Q: The target is a DUF2017 domain-containing protein from a Planctomycetota bacterium.

Target sequence: MEPVQRQDDGSLRVYLPHGEGLVLYTLPQRIEELLSREDFNRRVAERLFPVAYEDAGKEAEYRKLLGDDLRKSKLESLEVFRKTFEDWEILQEGVEVTIPERSVETWLGFLNDTRLYLGVELDITENDWSAGLDPDEEISEELALLHLLTWLQQCVLDALGFIQERYMPEDEETAGDEPGEG

Starting minibinder: SMTLKEKVLDAFEKLAKAVEKSGGKSPRAITTISIIDNAIHDIKKNDVSDKNLEKILKAVIDLVEEL

Co-folded model of the target and the binder:
Amino acid sequence: MEPVQRQDDGSLRVYLPHGEGLVLYTLPQRIEELLSREDFNRRVAERLFPVAYEDAGKEAEYRKLLGDDLRKSKLESLEVFRKTFEDWEILQEGVEVTIPERSVETWLGFLNDTRLYLGVELDITENDWSAGLDPDEEISEELALLHLLTWLQQCVLDALGFIQERYMPEDEETAGDEPGEG
Amino acid sequence: SMTLKEKVLDAFEKLAKAVEKSGGKSPRAITTISIIDNAIHDIKKNDVSDKNLEKILKAVIDLVEEL
Repeated sequence: MEPVQRQDDGSLRVYLPHGEGLVLYTLPQRIEELLSREDFNRRVAERLFPVAYEDAGKEAEYRKLLGDDLRKSKLESLEVFRKTFEDWEILQEGVEVTIPERSVETWLGFLNDTRLYLGVELDITENDWSAGLDPDEEISEELALLHLLTWLQQCVLDALGFIQERYMPEDEETAGDEPGEG
Repeated sequence: SMTLKEKVLDAFEKLAKAVEKSGGKSPRAITTISIIDNAIHDIKKNDVSDKNLEKILKAVIDLVEEL
């Protein structure tokens, strides 16, 4: 059974176990809280856009304008993701979320943004202890979430045909001999 | 006599207890604790619709049963 299935109207149906569905349901408020922190938002912008100016004054002005635009864009994609859970369904074996075709790219963008935010968090934690004195080898919450989002992103891309196995190419149609996808 | 919101919060408390009994140091347990904290915060701070509260309750109850 494929976790993400493309429908005839271009929408994607996403099937998840209950726990993973609840994780994704709660994700927008978690990210919204992170983005409310000016220091965190600034570090995200630094990761995405390297220093542009040698002059400290021009660089500070650039960073302020860039940070505001980034915040607006990221909150918009967050709201698109949150909206897909307005009509989610709880099934016996898990949850079902439907992503309208028009929202698929923004939804993927939100997943990718969230993976970046978790990467920023993990880097901060790693920089605080470089002595390697942690006797516990537990997988962090951030790392576990990174794995979930990476797996989900892969499933979405598979459903869209970006990572496609060639086991049943002719059942659908025959005019698609020139794909522009690599 | 409990409100729907109170039922959902109670279900999350039961989930936390089940996680503690089943081993609170595993990666799944850590993720589940994060789910609990985030969901409680959301429910207390935001106007979560009764429709979504029912869905969350069902999902949490099913998750507790799976543990």

All structures and binding effects discussed here are predicted by computation, not measured.

What does I to Y at binder position 35 do?

A: The modelled interface deteriorates sharply. I35, on the binder's second helix, rests against the target's G19, L22 and V23. With tyrosine, no reliable binding arrangement emerges, perhaps because the ring is too large for that spot.

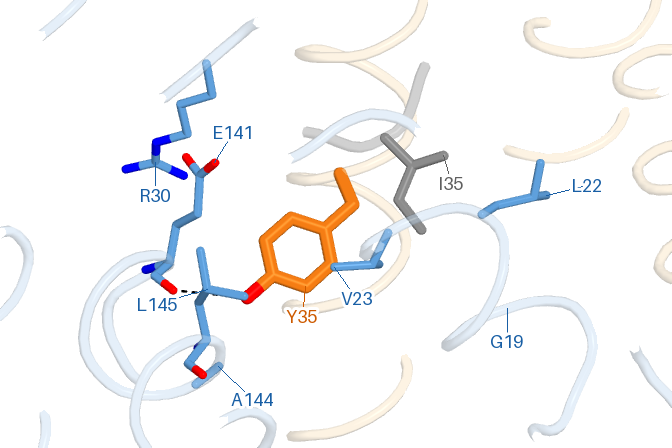
I to Y at position 35 near target G19, L22 and V23, with the old side chain gray, the new one orange and target residues blue. Dashes in these pictures mark polar contacts in a single prediction; some don't hold up in repeat predictions, and the text doesn't count them.

Q: And I to G at position 35?

A: Predicted binding is about unchanged. Glycine only grazes target V23 and T26. Elsewhere, binder R28 gains a salt bridge to target E20, and target H18 trades a hydrogen bond with binder D62 for contact with binder L63. These shifts may offset the lost packing. The starting sequence remains the working design.

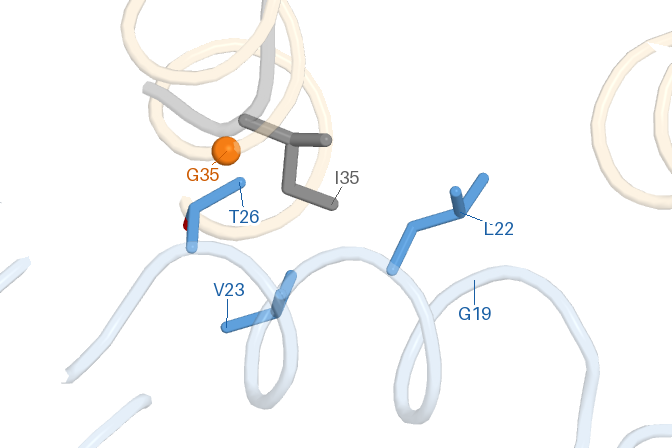
I to G at position 35, with target G19, L22, V23 and T26.

Q: What about A to M at position 59?

A: This replacement is predicted to impair binding severely. A59, on the binder's third helix, sits against target L22 and I90. The mutant cannot be placed with confidence, which suggests there is room for a methyl group but not for methionine.

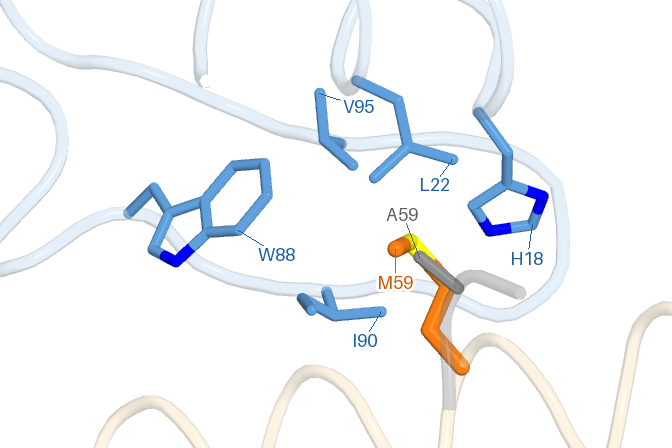
A to M at position 59, with target L22, W88 and I90.

Q: How does K to E at position 55 fare?

A: The modelled interface deteriorates. Binder K55 lies along target W88 and I90 and hydrogen-bonds to the W88 backbone. Glutamate cannot donate that bond, a plausible cause, though the mutant's placement is too uncertain to tell.

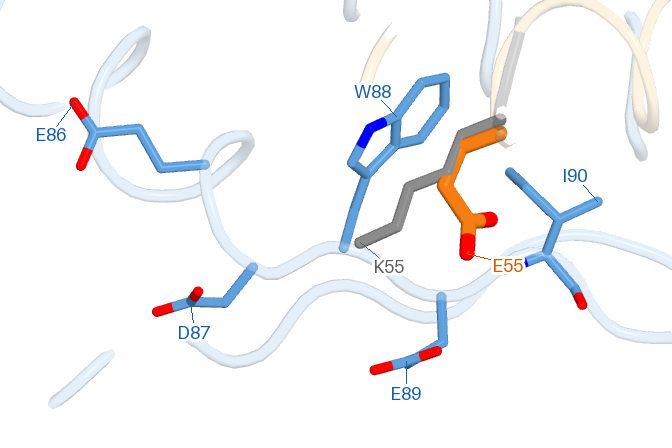
K to E at position 55, overlaid on the earlier design's pose, near target D87, W88 and I90.

Q: And S to D at position 34?

A: It is predicted to impair binding greatly. S34, on the binder's second helix, hydrogen-bonds to target E141. Aspartate would put one negative charge beside another, which may be why no dependable complex emerges.

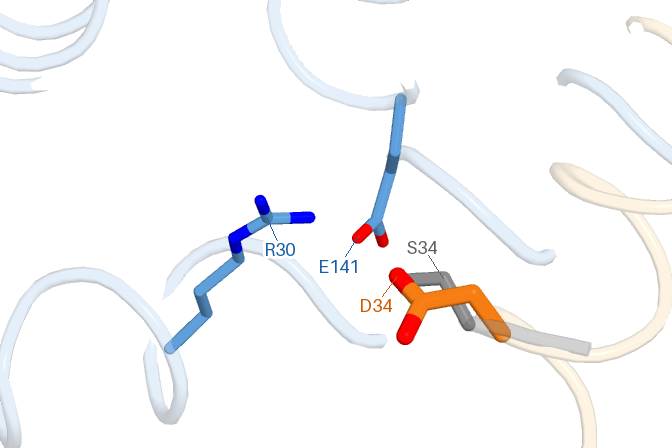
S to D at position 34, overlaid on the earlier design's pose, with target R30 and E141.

Q: What happens with I to L at position 56?

A: The modelled interface deteriorates badly. I56, on the binder's third helix, leans on target Y25, whereas the leucine mutant has no convincing fit. Both side chains are hydrophobic and equal in size, so the position of the branch may matter.

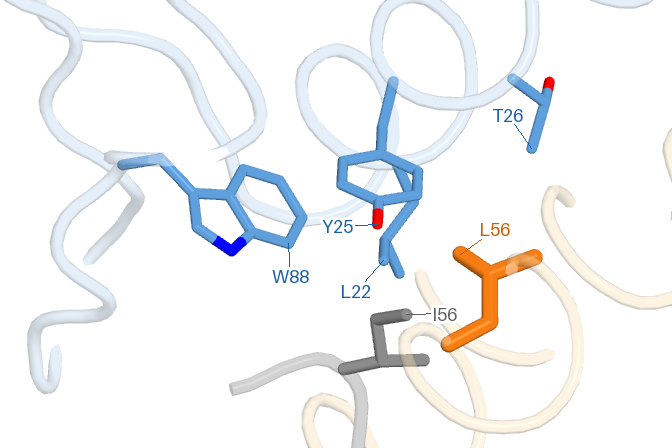
I to L at position 56, with target L22, Y25, T26 and W88.

Q: What about N to Q at position 52?

A: The modelled interface improves greatly. N52, on the binder's third helix, hydrogen-bonds to target W88. Glutamine keeps that bond and adds one to the backbone of target F85, probably because its extra methylene extends the amide's reach. This mutant becomes the working design.

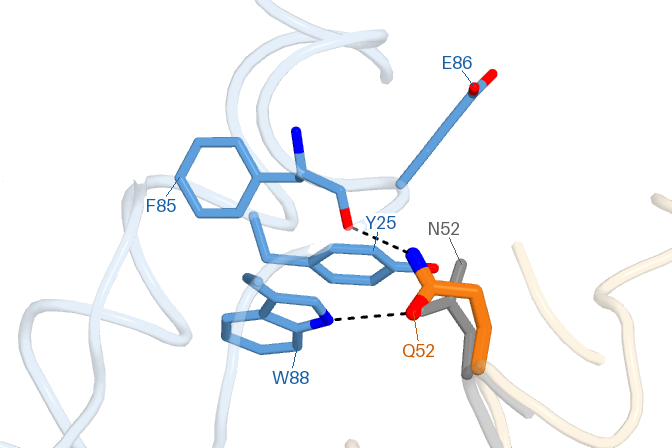
N to Q at position 52, with target F85 and W88.

Q: What does D to F at position 62 do?

A: It is predicted to improve binding substantially. D62, on the binder's third helix, touches and hydrogen-bonds to target H18. Phenylalanine gives up the bond but spreads across target H18, I90, L91 and Q92, likely burying more nonpolar surface. Meanwhile, binder H41 settles against target E33, binder D42 shifts from target Q29 to T26, and binder K45 meets Q29. The working design now carries Q52 and F62.

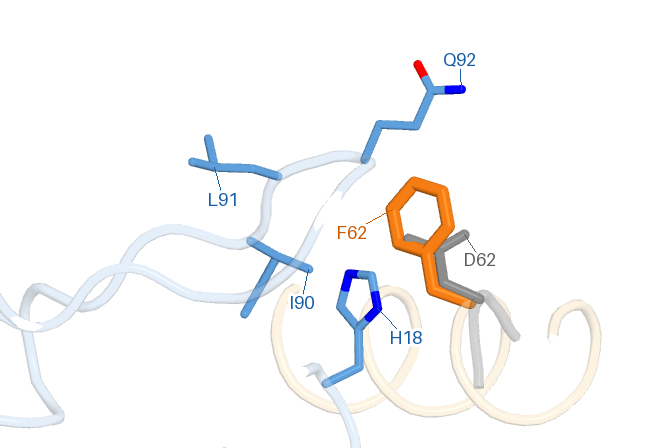
D to F at position 62, with target H18, I90, L91 and Q92.

Q: And F to L at position 62?

A: The modelled interface deteriorates markedly. Leucine still touches target H18 and Q92 but misses I90 and L91. Binder I35 also loses target G19 and L22, and binder N38 loses target T26, although binder K51 gains a salt bridge to target D87. Hydrophobicity alone seems insufficient without the ring's breadth.

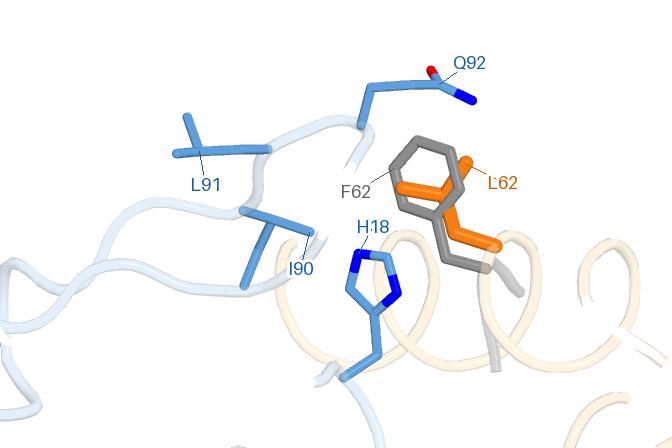
F to L at position 62, with target H18, I90, L91 and Q92.

Q: How about F to K at position 62?

A: This too is predicted to impair binding severely. Lysine contacts target H18 and Q92 and hydrogen-bonds to the latter, and the bridge from binder K51 to target D87 appears again. Like aspartate and leucine, however, it misses target I90 and L91, suggesting that covering them is phenylalanine's advantage. F62 stays.

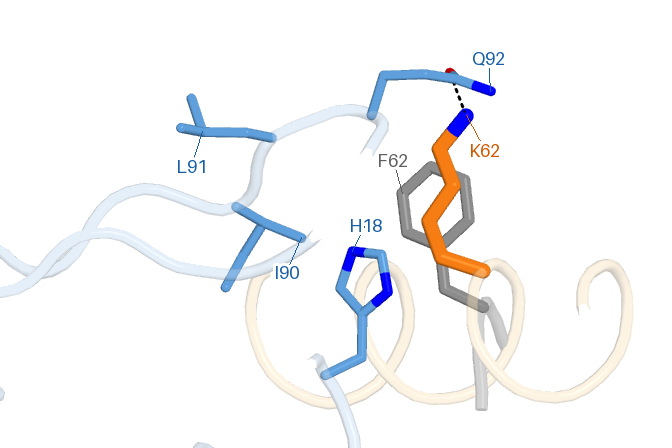
F to K at position 62, with target H18, I90, L91 and Q92.

Q: What comes of E to G at position 66?

A: The modelled interface fares about the same. E66, near the end of the binder's third helix, hydrogen-bonds to target H18, while glycine makes no lasting contact. That bond appears dispensable, but the working design keeps E66.

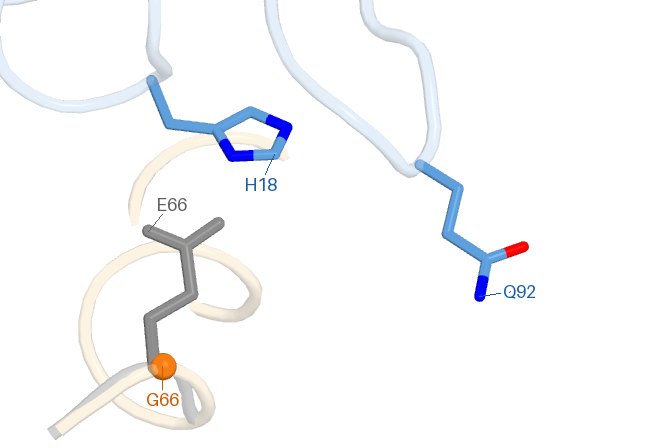
E to G at position 66, with target H18 and Q92.

Q: And E to K at position 66?

A: The replacement is predicted to impair binding strongly. Lysine still hydrogen-bonds to target H18 and adds a bond to the backbone of target E93, so the local contacts do not explain the result. Farther away, binder I35, H41 and K45 lose their packing against target G19, E33 and Q29 respectively, which may reflect a shift of the whole binder.

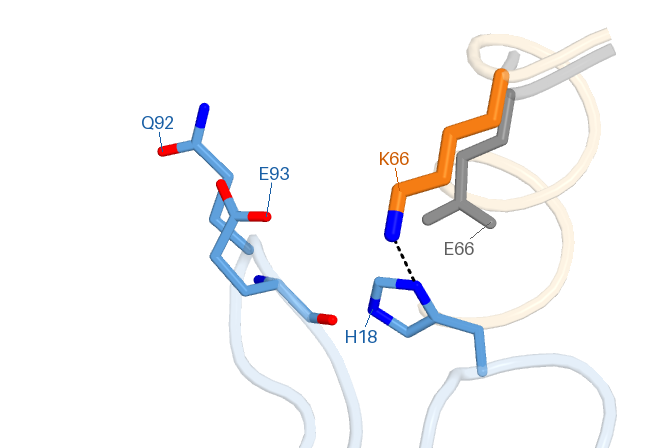
E to K at position 66, with target H18, Q92 and E93.

Q: What does N to R at position 38 do?

A: The modelled interface deteriorates steeply. N38, on the binder's second helix, rests on target T26. Arginine instead forms a salt bridge with target E141 but presses against the target's positively charged R30. Binder H41, D42 and K45 also lose their packing against target E33, T26 and Q29 respectively, with D42 moving to Q29. Repulsion and disturbed packing probably outweigh the new bridge.

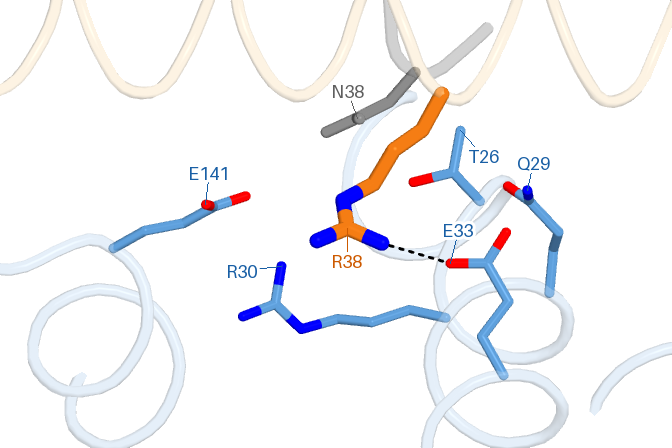
N to R at position 38, with target T26, R30 and E141.

Q: How does Q to Y at position 52 fare?

A: It is predicted to impair binding greatly. Tyrosine lies against target Y25 and forfeits glutamine's hydrogen bonds to target W88 and the F85 backbone. Taken with the asparagine result, this suggests the site rewards a polar group that reaches both partners.

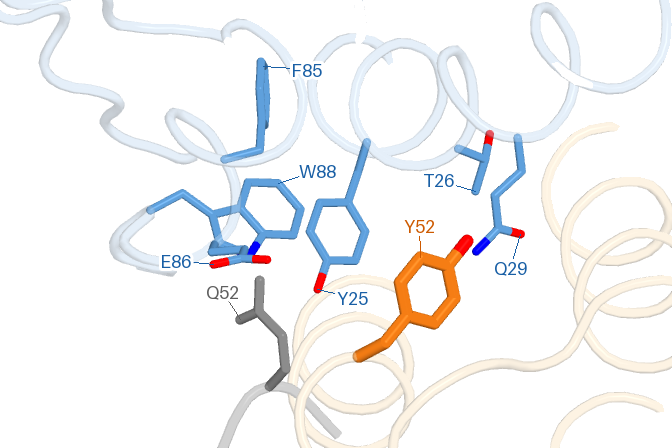
Q to Y at position 52, with target Y25, F85 and W88.

Q: What about D to H at position 42?

A: Predicted binding holds roughly steady. D42, on the binder's second helix, touches target T26. Histidine keeps that contact and adds packing and a hydrogen bond with target Y25, while binder Q52 picks up target E86. However, binder S34 loses its bond to target E141 and binder N38 leaves T26, so gains and losses may cancel. The working design keeps D42.

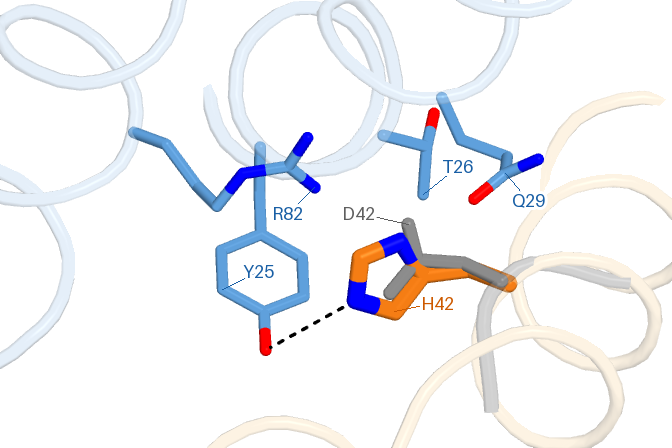
D to H at position 42, with target Y25 and T26.

Q: Which design is best overall?

A: The one combining N to Q at position 52 with D to F at position 62. Its interface is modelled with confidence, and it is predicted to bind far better than the starting design.

Final sequence: SMTLKEKVLDAFEKLAKAVEKSGGKSPRAITTISIIDNAIHDIKKNDVSDKQLEKILKAVIFLVEEL

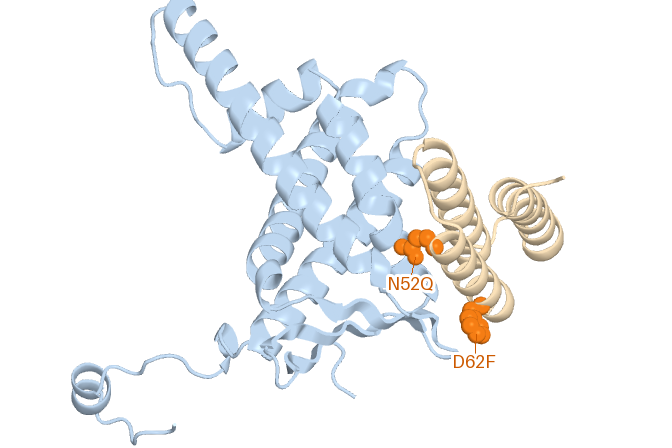
The final complex, with the target pale blue, the binder pale orange and the changed side chains, Q52 and F62, as orange spheres.

Q: What does this target want from a binder?

A: On the binder's third helix, the predictions favor a broad aromatic ring at 62, covering target H18, I90, L91 and Q92, and glutamine at 52, bonding to target W88 and the F85 backbone. Between them, they favor keeping lysine at 55, isoleucine at 56 and a small side chain at 59, although each is compared with only one alternative. On the second helix, they favor modest, neutral polar residues: serine at 34 facing target E141, and asparagine at 38 against target T26.

Glycine at binder position 35 or 66, or histidine at 42, makes little predicted difference. The predictions argue against added bulk at 35 and 59, negative charge at 34 and 55, positive charge at 38 and 66, tyrosine at 52, leucine at 56, and leucine or lysine in place of the ring at 62.